# Nanobody design on the surface of a MarR family regulator

The surface covered by the binder, a nanobody, was a patch of helices and adjoining loops on a bacterial DNA-binding transcriptional regulator of the MarR family. The structures and binding effects described here, however plausible, were computed and never measured.

Target: MTAQITYNECIVFLLAKANQKAQKNLKKRMKSFGLTTVQGLILGAIYEDNGLTASEIGQRLVLDNATVSGVLDRLIDGGWITKKSDENDRRVQRILLTEQANASIVNELIQVRSDANEETMNNLSLEERVLLKRLLRDLE

Starting binder: QVQLVESGGGLVQPRGSLRLSCAASGFTIRNIIISWYRQAPGKEREMVSTILVDGRPINYSDSVKGRFTISRDNAKNTVYLHMNSLKPEDTAVYYCNAPWKSNGPWGQGTQVTVSS

Predicted starting complex, target first:
């Protein structure tokens, strides 16, 4: 006989609460940059692999095309990225960091992401953090 | 009309000070990172400093750190570059740039000349 799950043991509730904490911690640190959490993640991906297409960004971050397109438009409007036609296929648009969004600033964003992760998981041991990340990936 | 207008340049003695202004019209700078650049004769344009949305400065070049301060006043739609302890090497045309919508405007620049 399977025990009934109360609402506070439901994985939907547990993940929502954990996500709220994670989002809050990252959002407060993104404030000086004028960025949302998703914008920060996308900038990090572009820094790690400059010249990705919007489709490649969506694949890497598991985001749908509409979400990626909207976020890229906001990042362009804010001065963080530009689009440039591919040298070999003018139909392909590659996403590049602006000169203003240089490696030093994006490295700071990556460090901010690490600090937010630390605060979110500060009640967990190192071993528990590793296990948590592995288990979350297994749920995908 | 979307434009940026730089002002405040001029001739100044070494160790002097100037405040440059970059006034935007036709768009708001409130949500845009803004940069100052400079170009000396015979040199490539270089970034001087960038200011984030909430006013935190970044990207100060090593040659200006501690001497120049970038700031913004969103209510006046204007960015400033406060230049102190000026040196002859600071002689250049100073530009501001707002990379709004990828094709955001550059101003026409303001000349700063530091005499010997």
């Amino acid at each position: 006989m399977t025990a009934q799950i109360t609402y506070n043991e439901c994985i939907v509730f547990l993940l929502a609460k954990a996500n709220q904490k994670a989002q809050k911690n990252l959002k407060k640190r993104m404030k000086s940059f004028g960025l949302t959490t998703v914008q920060g993640l996308i900038l990090g991906a572009i820094y790690e692999d400059n010249g990705l297409t919007a489709s490649e960004i969506g694949q890497r971050l598991v985001l749908d095309n509409a979400t990626v397109s909207g976020v890229l438009d906001r990042l362009i409007d804010g001065g963080w990225i530009t689009k440039k036609s591919d040298e070999n296929d003018r139909r392909v648009q590659r996403i590049l960091l602006t000169e203003q969004a240089n490696a030093s600033i994006v490295n700071e964003l990556i460090q901010v992401r690490s600090d937010a992760n630390e605060e979110t998981m500060n009640n967990l041991s190192l071993e528990e953090r590793v296990l948590l990340k592995r288990l979350l990936r297994d749920l995908e | 009309q979307v434009q940026l207008v730089e002002s405040g340049g001029g001739l100044v003695q070494p160790r002097g000070s100037l405040r440059l202004s970059c006034a935007a019209s036709g768009f708001t700078i409130r949500n845009i990172i803004i940069s100052w650049y400079r170009q000396a004769p015979g040199k490539e344009r270089e970034m001087v400093s960038t200011i984030l949305v909430d006013g935190r400065p970044i990207n100060y070049s090593d040659s200006v750190k501690g001497r120049f301060t970038i700031s913004r006043d969103n209510a006046k739609n204007t960015v400033y570059l406060h230049m102190n302890s000026l040196k002859p090497e600071d002689t250049a045309v100073y530009y501001c740039n707002a990379p709004w919508k990828s094709n955001g405007p550059w101003g026409q620049g303001t000349q700063v000349t530091v005499s010997s």

Numbering runs sequentially along each chain, without an antibody scheme. Every edit was to the binder, and each round was built on and compared with the working design, the best so far.

## CDR2 and the neighbouring loops

When T50D/D54Q/N59R was introduced in CDR2, the predicted complex was weaker. The binder's Thr50 had grazed target Gln100, Asp54 had rested against target Ser32, and Asn59 had hydrogen-bonded to target Asn102 and the Gln100 backbone. The variant had no reliable pose, so the cost of these three changes in charge could not be apportioned.

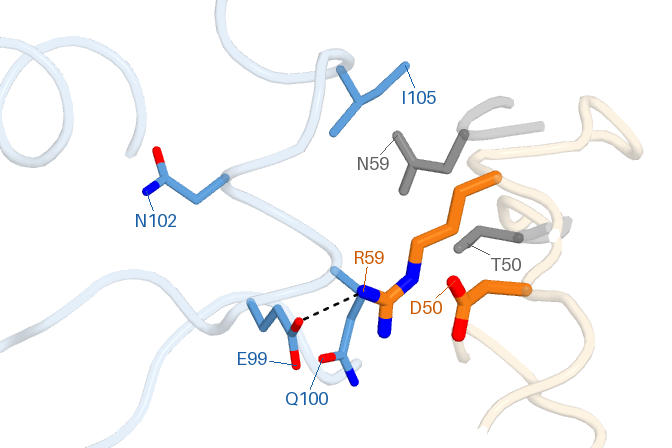
N59R and T50D near target Glu99, Gln100, Asn102 and Ile105, with old side chains gray, new ones orange and target residues blue. The close-ups each come from a single predicted structure, whose polar contacts are dashed; a bond that most other predictions lack is treated as absent in the text.

I33T/K101Y left the modelled hold on the target looser. Ile33 in CDR1 had packed against target Gly79 and Trp80 and made a backbone hydrogen bond with Gly78, while Lys101 in CDR3 only brushed target Ile76. Threonine offers a tryptophan less nonpolar surface, but with two edits and an uncertain pose, that explanation remained tentative.

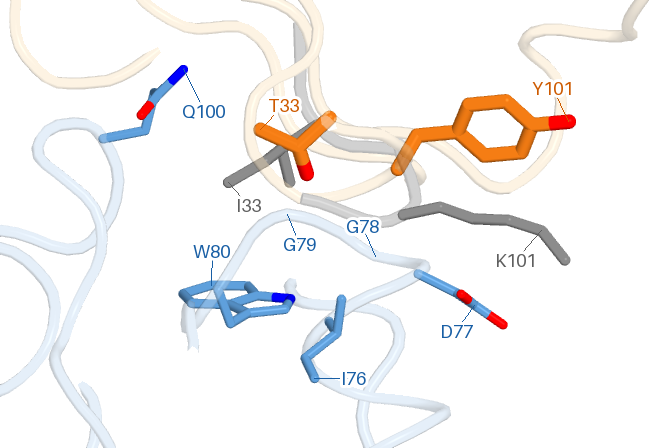
I33T and K101Y, overlaid on the earlier pose, near target Ile76 through Trp80.

Carrying W100G in CDR3, the binder formed a stronger predicted interaction, and this became the working design. The tryptophan had scarcely reached target Asp77, and the glycine scarcely reached Ile76. These contacts did not explain the gain, though the large, rigid ring may have suited the loop poorly.

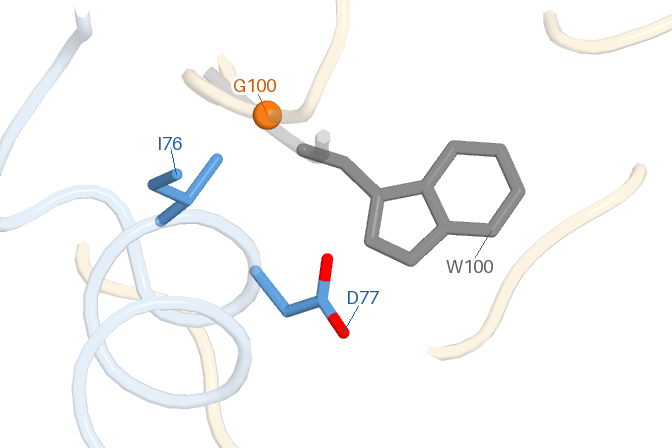
W100G beside target Ile76 and Asp77.

R56I was worth a look because it severely impaired predicted binding. Arg56 in CDR2 had formed a salt bridge with target Glu108, which uncharged isoleucine cannot do. The variant could not be placed with confidence, suggesting that this charge pair helped anchor the binder.

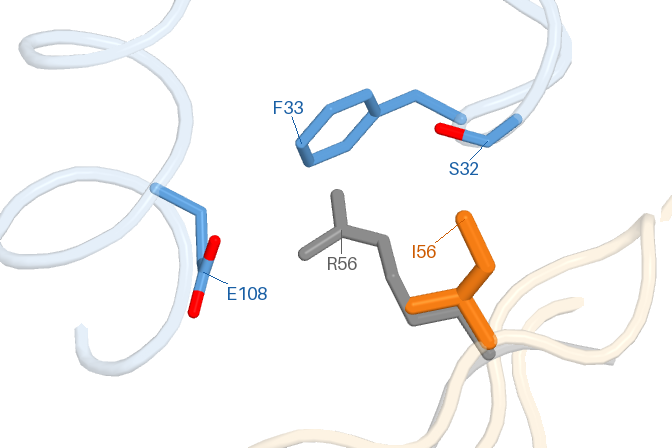
R56I with target Ser32, Phe33 and Glu108.

T50K came out far behind the working design in the predictions. The binder's Thr50 had by then been packing against target Gln100, and no dependable pose emerged with lysine. A long, charged side chain was probably hard to accommodate where compact threonine had sat.

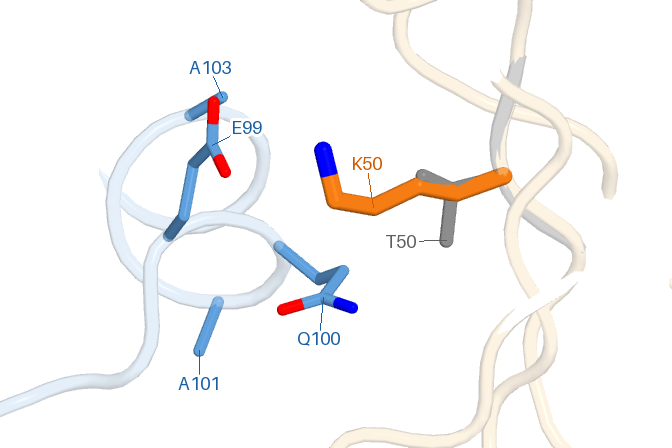
T50K, overlaid on the earlier pose, near target Glu99, Gln100, Ala101 and Ala103.

When R56Y/G100I/K101R was introduced, the modelled complex was much weaker, with no settled pose. The binder's Gly100 and Lys101 had only skimmed target Ile76 and Asp77, respectively. Losing Arg56's salt bridge to target Glu108 was the likeliest cause, although the CDR3 edits could have contributed.

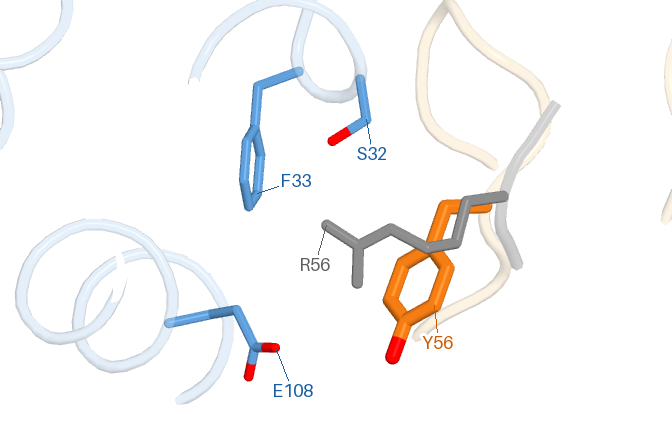
R56Y with target Ser32, Phe33 and Glu108.

R56Y/N59Q/N97S left the predicted hold far looser and the binder's placement uncertain. The binder's Asn59 had hydrogen-bonded to the backbone of target Gln100, a residue that Asn97 in CDR3 hardly reached. The edits were not separated, but neutral tyrosine again could not supply the charge pair with target Glu108.

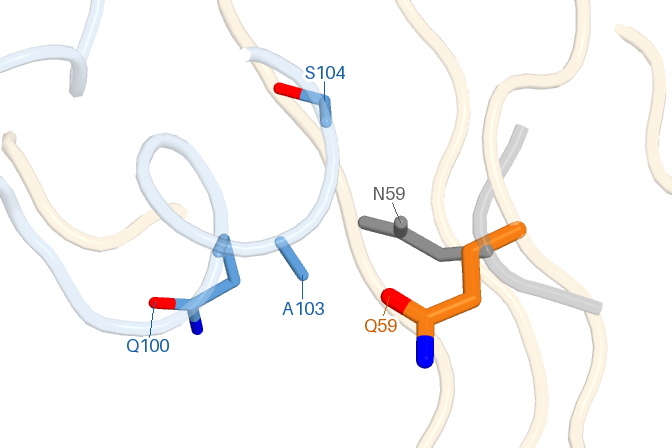
N59Q near target Gln100, Ala103 and Ser104.

## The surface around target Trp80 and Ser32

Carrying V53I/P99L/K101G, the binder made a stronger computed interaction, and all three edits were kept. In CDR3, Pro99 had packed on target Gly79 and Gln100. Leu99 also reached Trp80, Ala101 and Ile105, nonpolar partners suited to its branched side chain, while Gly101, like the lysine, stayed peripheral. In CDR2, Ile53 traded valine's contact with target Gly34 for packing and a backbone hydrogen bond with Ser32.

The pose shifted too. The binder's Asp54 gained a hydrogen bond to target Ser32, and Thr50 met target Ile105. The binder's Ile33 gained target Phe33 but lost Gly79, Gln100 and its bond with Gly78. Broader nonpolar packing plausibly helped, but no single edit could be credited.

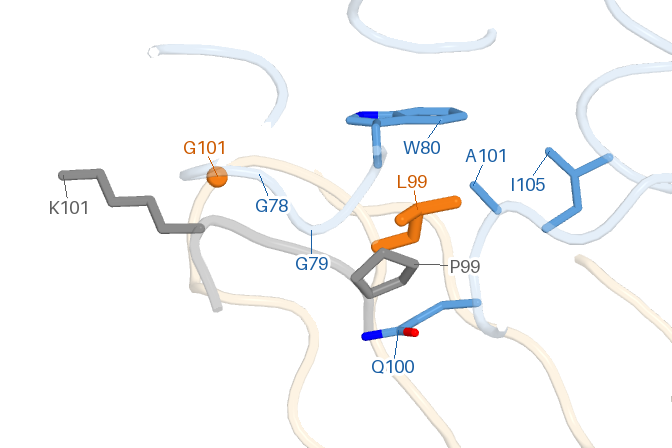
P99L and K101G, with the two binders superposed, near target Gly79, Trp80, Gln100, Ala101 and Ile105.

I33W/T50I/N97L was notable for sharply reducing predicted binding. The binder's Ile33 had lain against target Phe33 and Trp80, Thr50 against Ile105, and Asn97 against Gln100. No trustworthy pose remained. The added nonpolar bulk, especially the tryptophan, may have crowded an already occupied surface.

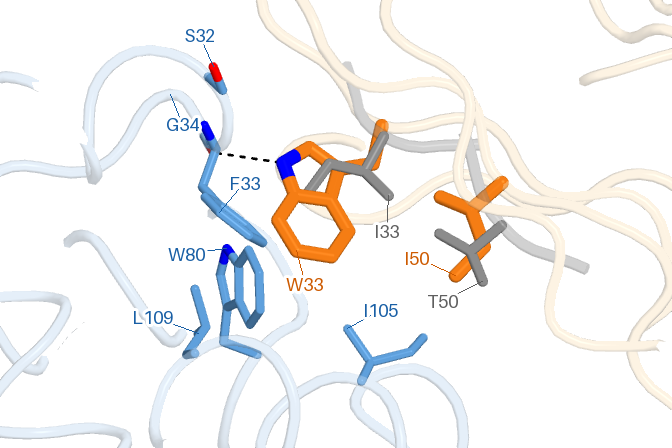
I33W and T50I near target Phe33, Trp80, Ile105 and Leu109.

I53Y/G101Y fell far behind in the modelling. The binder's Tyr53 packed on target Lys31, Ser32 and Gly34 and hydrogen-bonded to the Lys31 backbone, but isoleucine's backbone bond with Ser32 was gone. Tyr101, like glycine, only grazed target Asp77 and Gly78. The binder's Thr50 also lost target Ile105, hinting that one or both rings disturbed the fit.

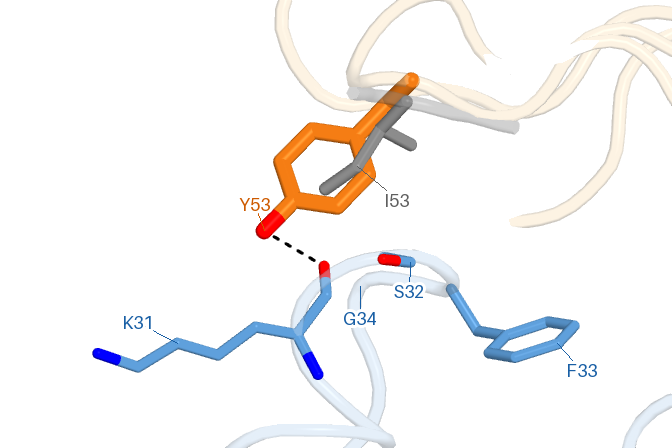
I53Y beside target Lys31, Ser32, Phe33 and Gly34.

When S35F/L99Y was introduced, the predicted complex was far weaker. In CDR1, Ser35 had brushed target Ile105, whereas Phe35 packed on Gln100. Tyr99 kept leucine's partners except target Gly79, and added hydrogen bonds to Ser104 and the Gln100 backbone. Those bonds evidently did not compensate, and the binder's Thr50 again lost target Ile105, perhaps through crowding.

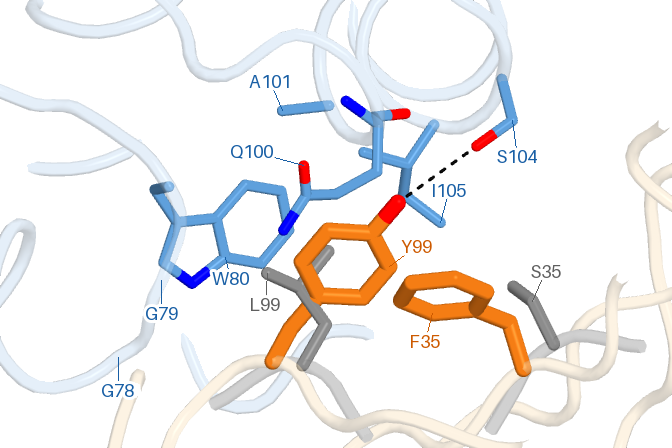
L99Y and S35F near target Gly79, Trp80, Gln100, Ser104 and Ile105.

## The CDR3 and CDR2 sides of the interface

N97G left the predicted hold about as it was, and was not retained. The binder's Asn97 had packed on target Gln100, which glycine hardly touched. That side-chain contact apparently contributed little.

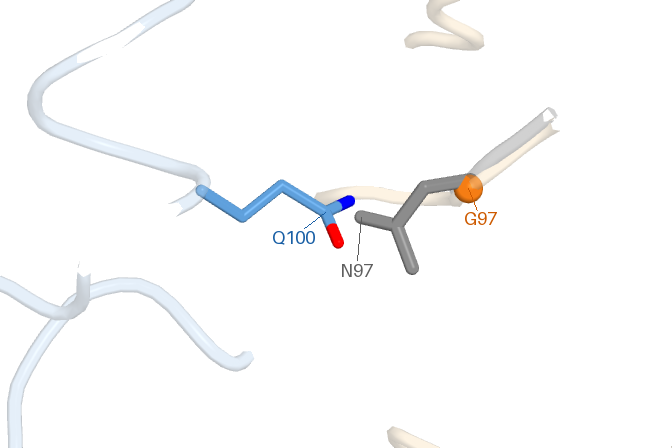
N97G beside target Gln100.

Carrying L52F/R56T/S102E, the binder formed a far weaker modelled interaction, without a credible pose. Leu52 in CDR2 had packed on target Ser32 and Phe33, and Ser102 in CDR3 had skimmed target Asp77, which a glutamate might repel. Either edit could have mattered, but removing Arg56's salt bridge to target Glu108 could alone account for the loss.

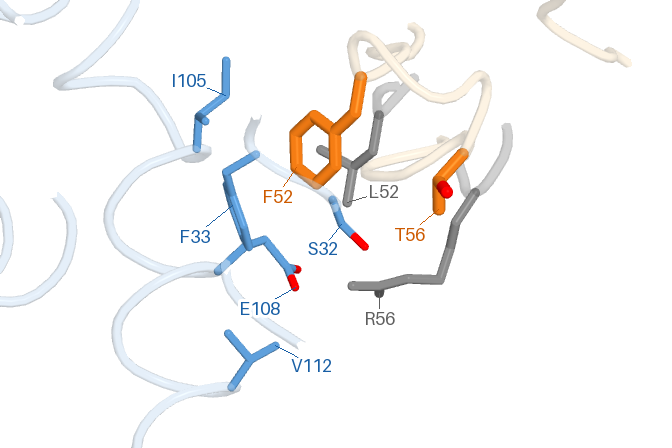
L52F and R56T near target Ser32, Phe33, Ile105 and Glu108.

S102N/N103M/G104S, all in CDR3, was of interest because it hardly moved predicted binding, and the working design stood. Asn102 grazed target Asp77 as serine had. Met103 lost a backbone hydrogen bond with Asp77, and Ser104 lost one to target Gln100. The binder's framework Met47 gained target Ala103, while Leu99 lost target Ala101. These changes were presumably minor or offset one another.

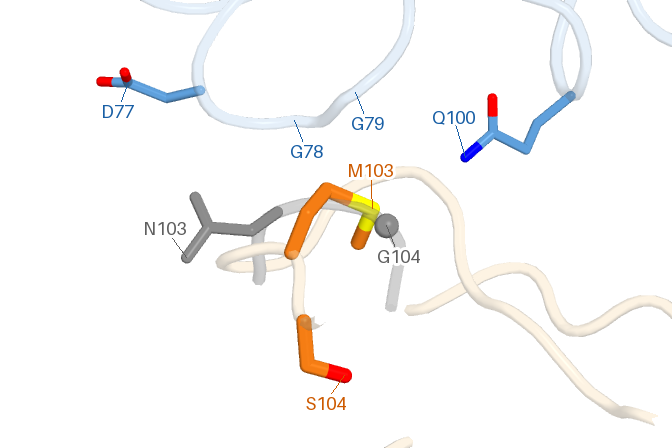
N103M and G104S near target Asp77, Gly78, Gly79 and Gln100.

L52N came out far behind in the predictions. The binder's Asn52 still lay against target Ser32 and Phe33, as leucine had, but Thr50 lost target Ile105. A polar amide is costly to bury against a phenyl ring, so the same partners probably made for a poorer contact.

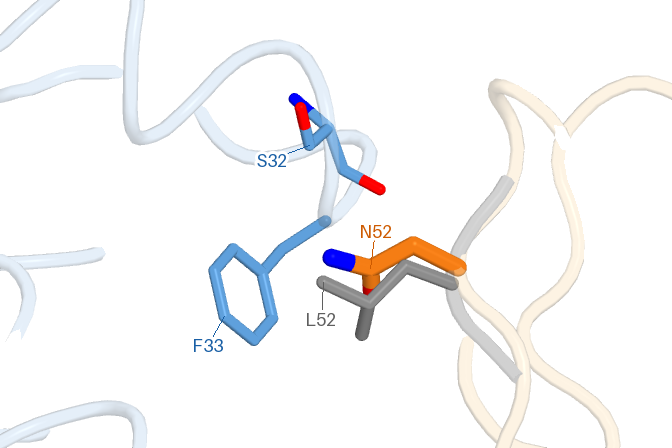
L52N beside target Ser32 and Phe33.

When G100L/S102R was introduced in CDR3, the predicted complex was tighter, and both edits were kept. Gly100 had made a backbone hydrogen bond with target Gly78, whereas Leu100 only brushed Asp77, Gly78 and Gly79. Arg102 gave up serine's faint touch on target Asp77 and had no steady partner. The binder's Gly101 gained a backbone bond with Asp77, and Leu99 lost target Ile105. The loop may have settled more favorably, but the contacts did not clearly explain the gain.

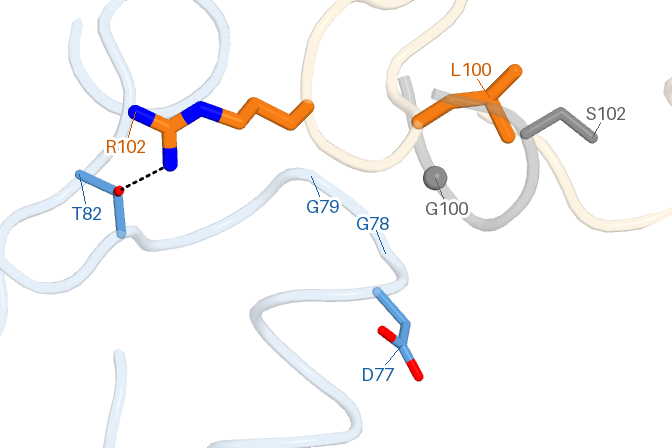
G100L and S102R, with the two binders superposed, near target Asp77, Gly78, Gly79 and Thr82.

## The interface as a whole

The best design overall carried V53I/P99L/W100L/K101G/S102R. It was predicted to bind far better than the starting nanobody, with moderate confidence in its modelled interface.

Final binder: QVQLVESGGGLVQPRGSLRLSCAASGFTIRNIIISWYRQAPGKEREMVSTILIDGRPINYSDSVKGRFTISRDNAKNTVYLHMNSLKPEDTAVYYCNALLGRNGPWGQGTQVTVSS

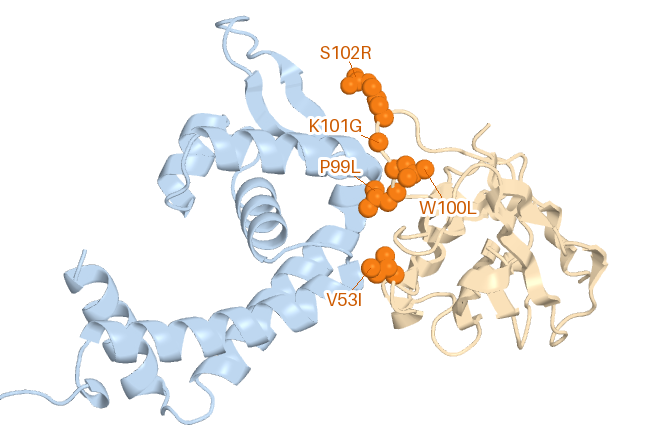
The whole final complex, with the target pale blue, the binder pale orange and side chains that differ from the start as orange spheres.

The predictions favored arginine at binder position 56, paired with target Glu108, and leucine at 52 against target Phe33. They also favored compact threonine at 50 beside target Ile105, a contact lost in several much weaker variants. Single edits supported all three choices.

With less direct evidence, they favored aliphatic side chains at binder positions 33 and 99 around target Trp80, and Ile53 and Asp54 hydrogen-bonding to target Ser32. In CDR3, Gly101 supplied a backbone bond to target Asp77, while position 97 tolerated glycine and 102 to 104 tolerated change.

The changes to avoid, on these predictions, were removing the charge at binder position 56, placing a polar amide at 52 or lysine at 50, and keeping tryptophan at 100. New aromatic rings at 33, 35, 52, 53, 99 or 101 also warranted caution, since every variant carrying one fared worse, though always alongside other edits.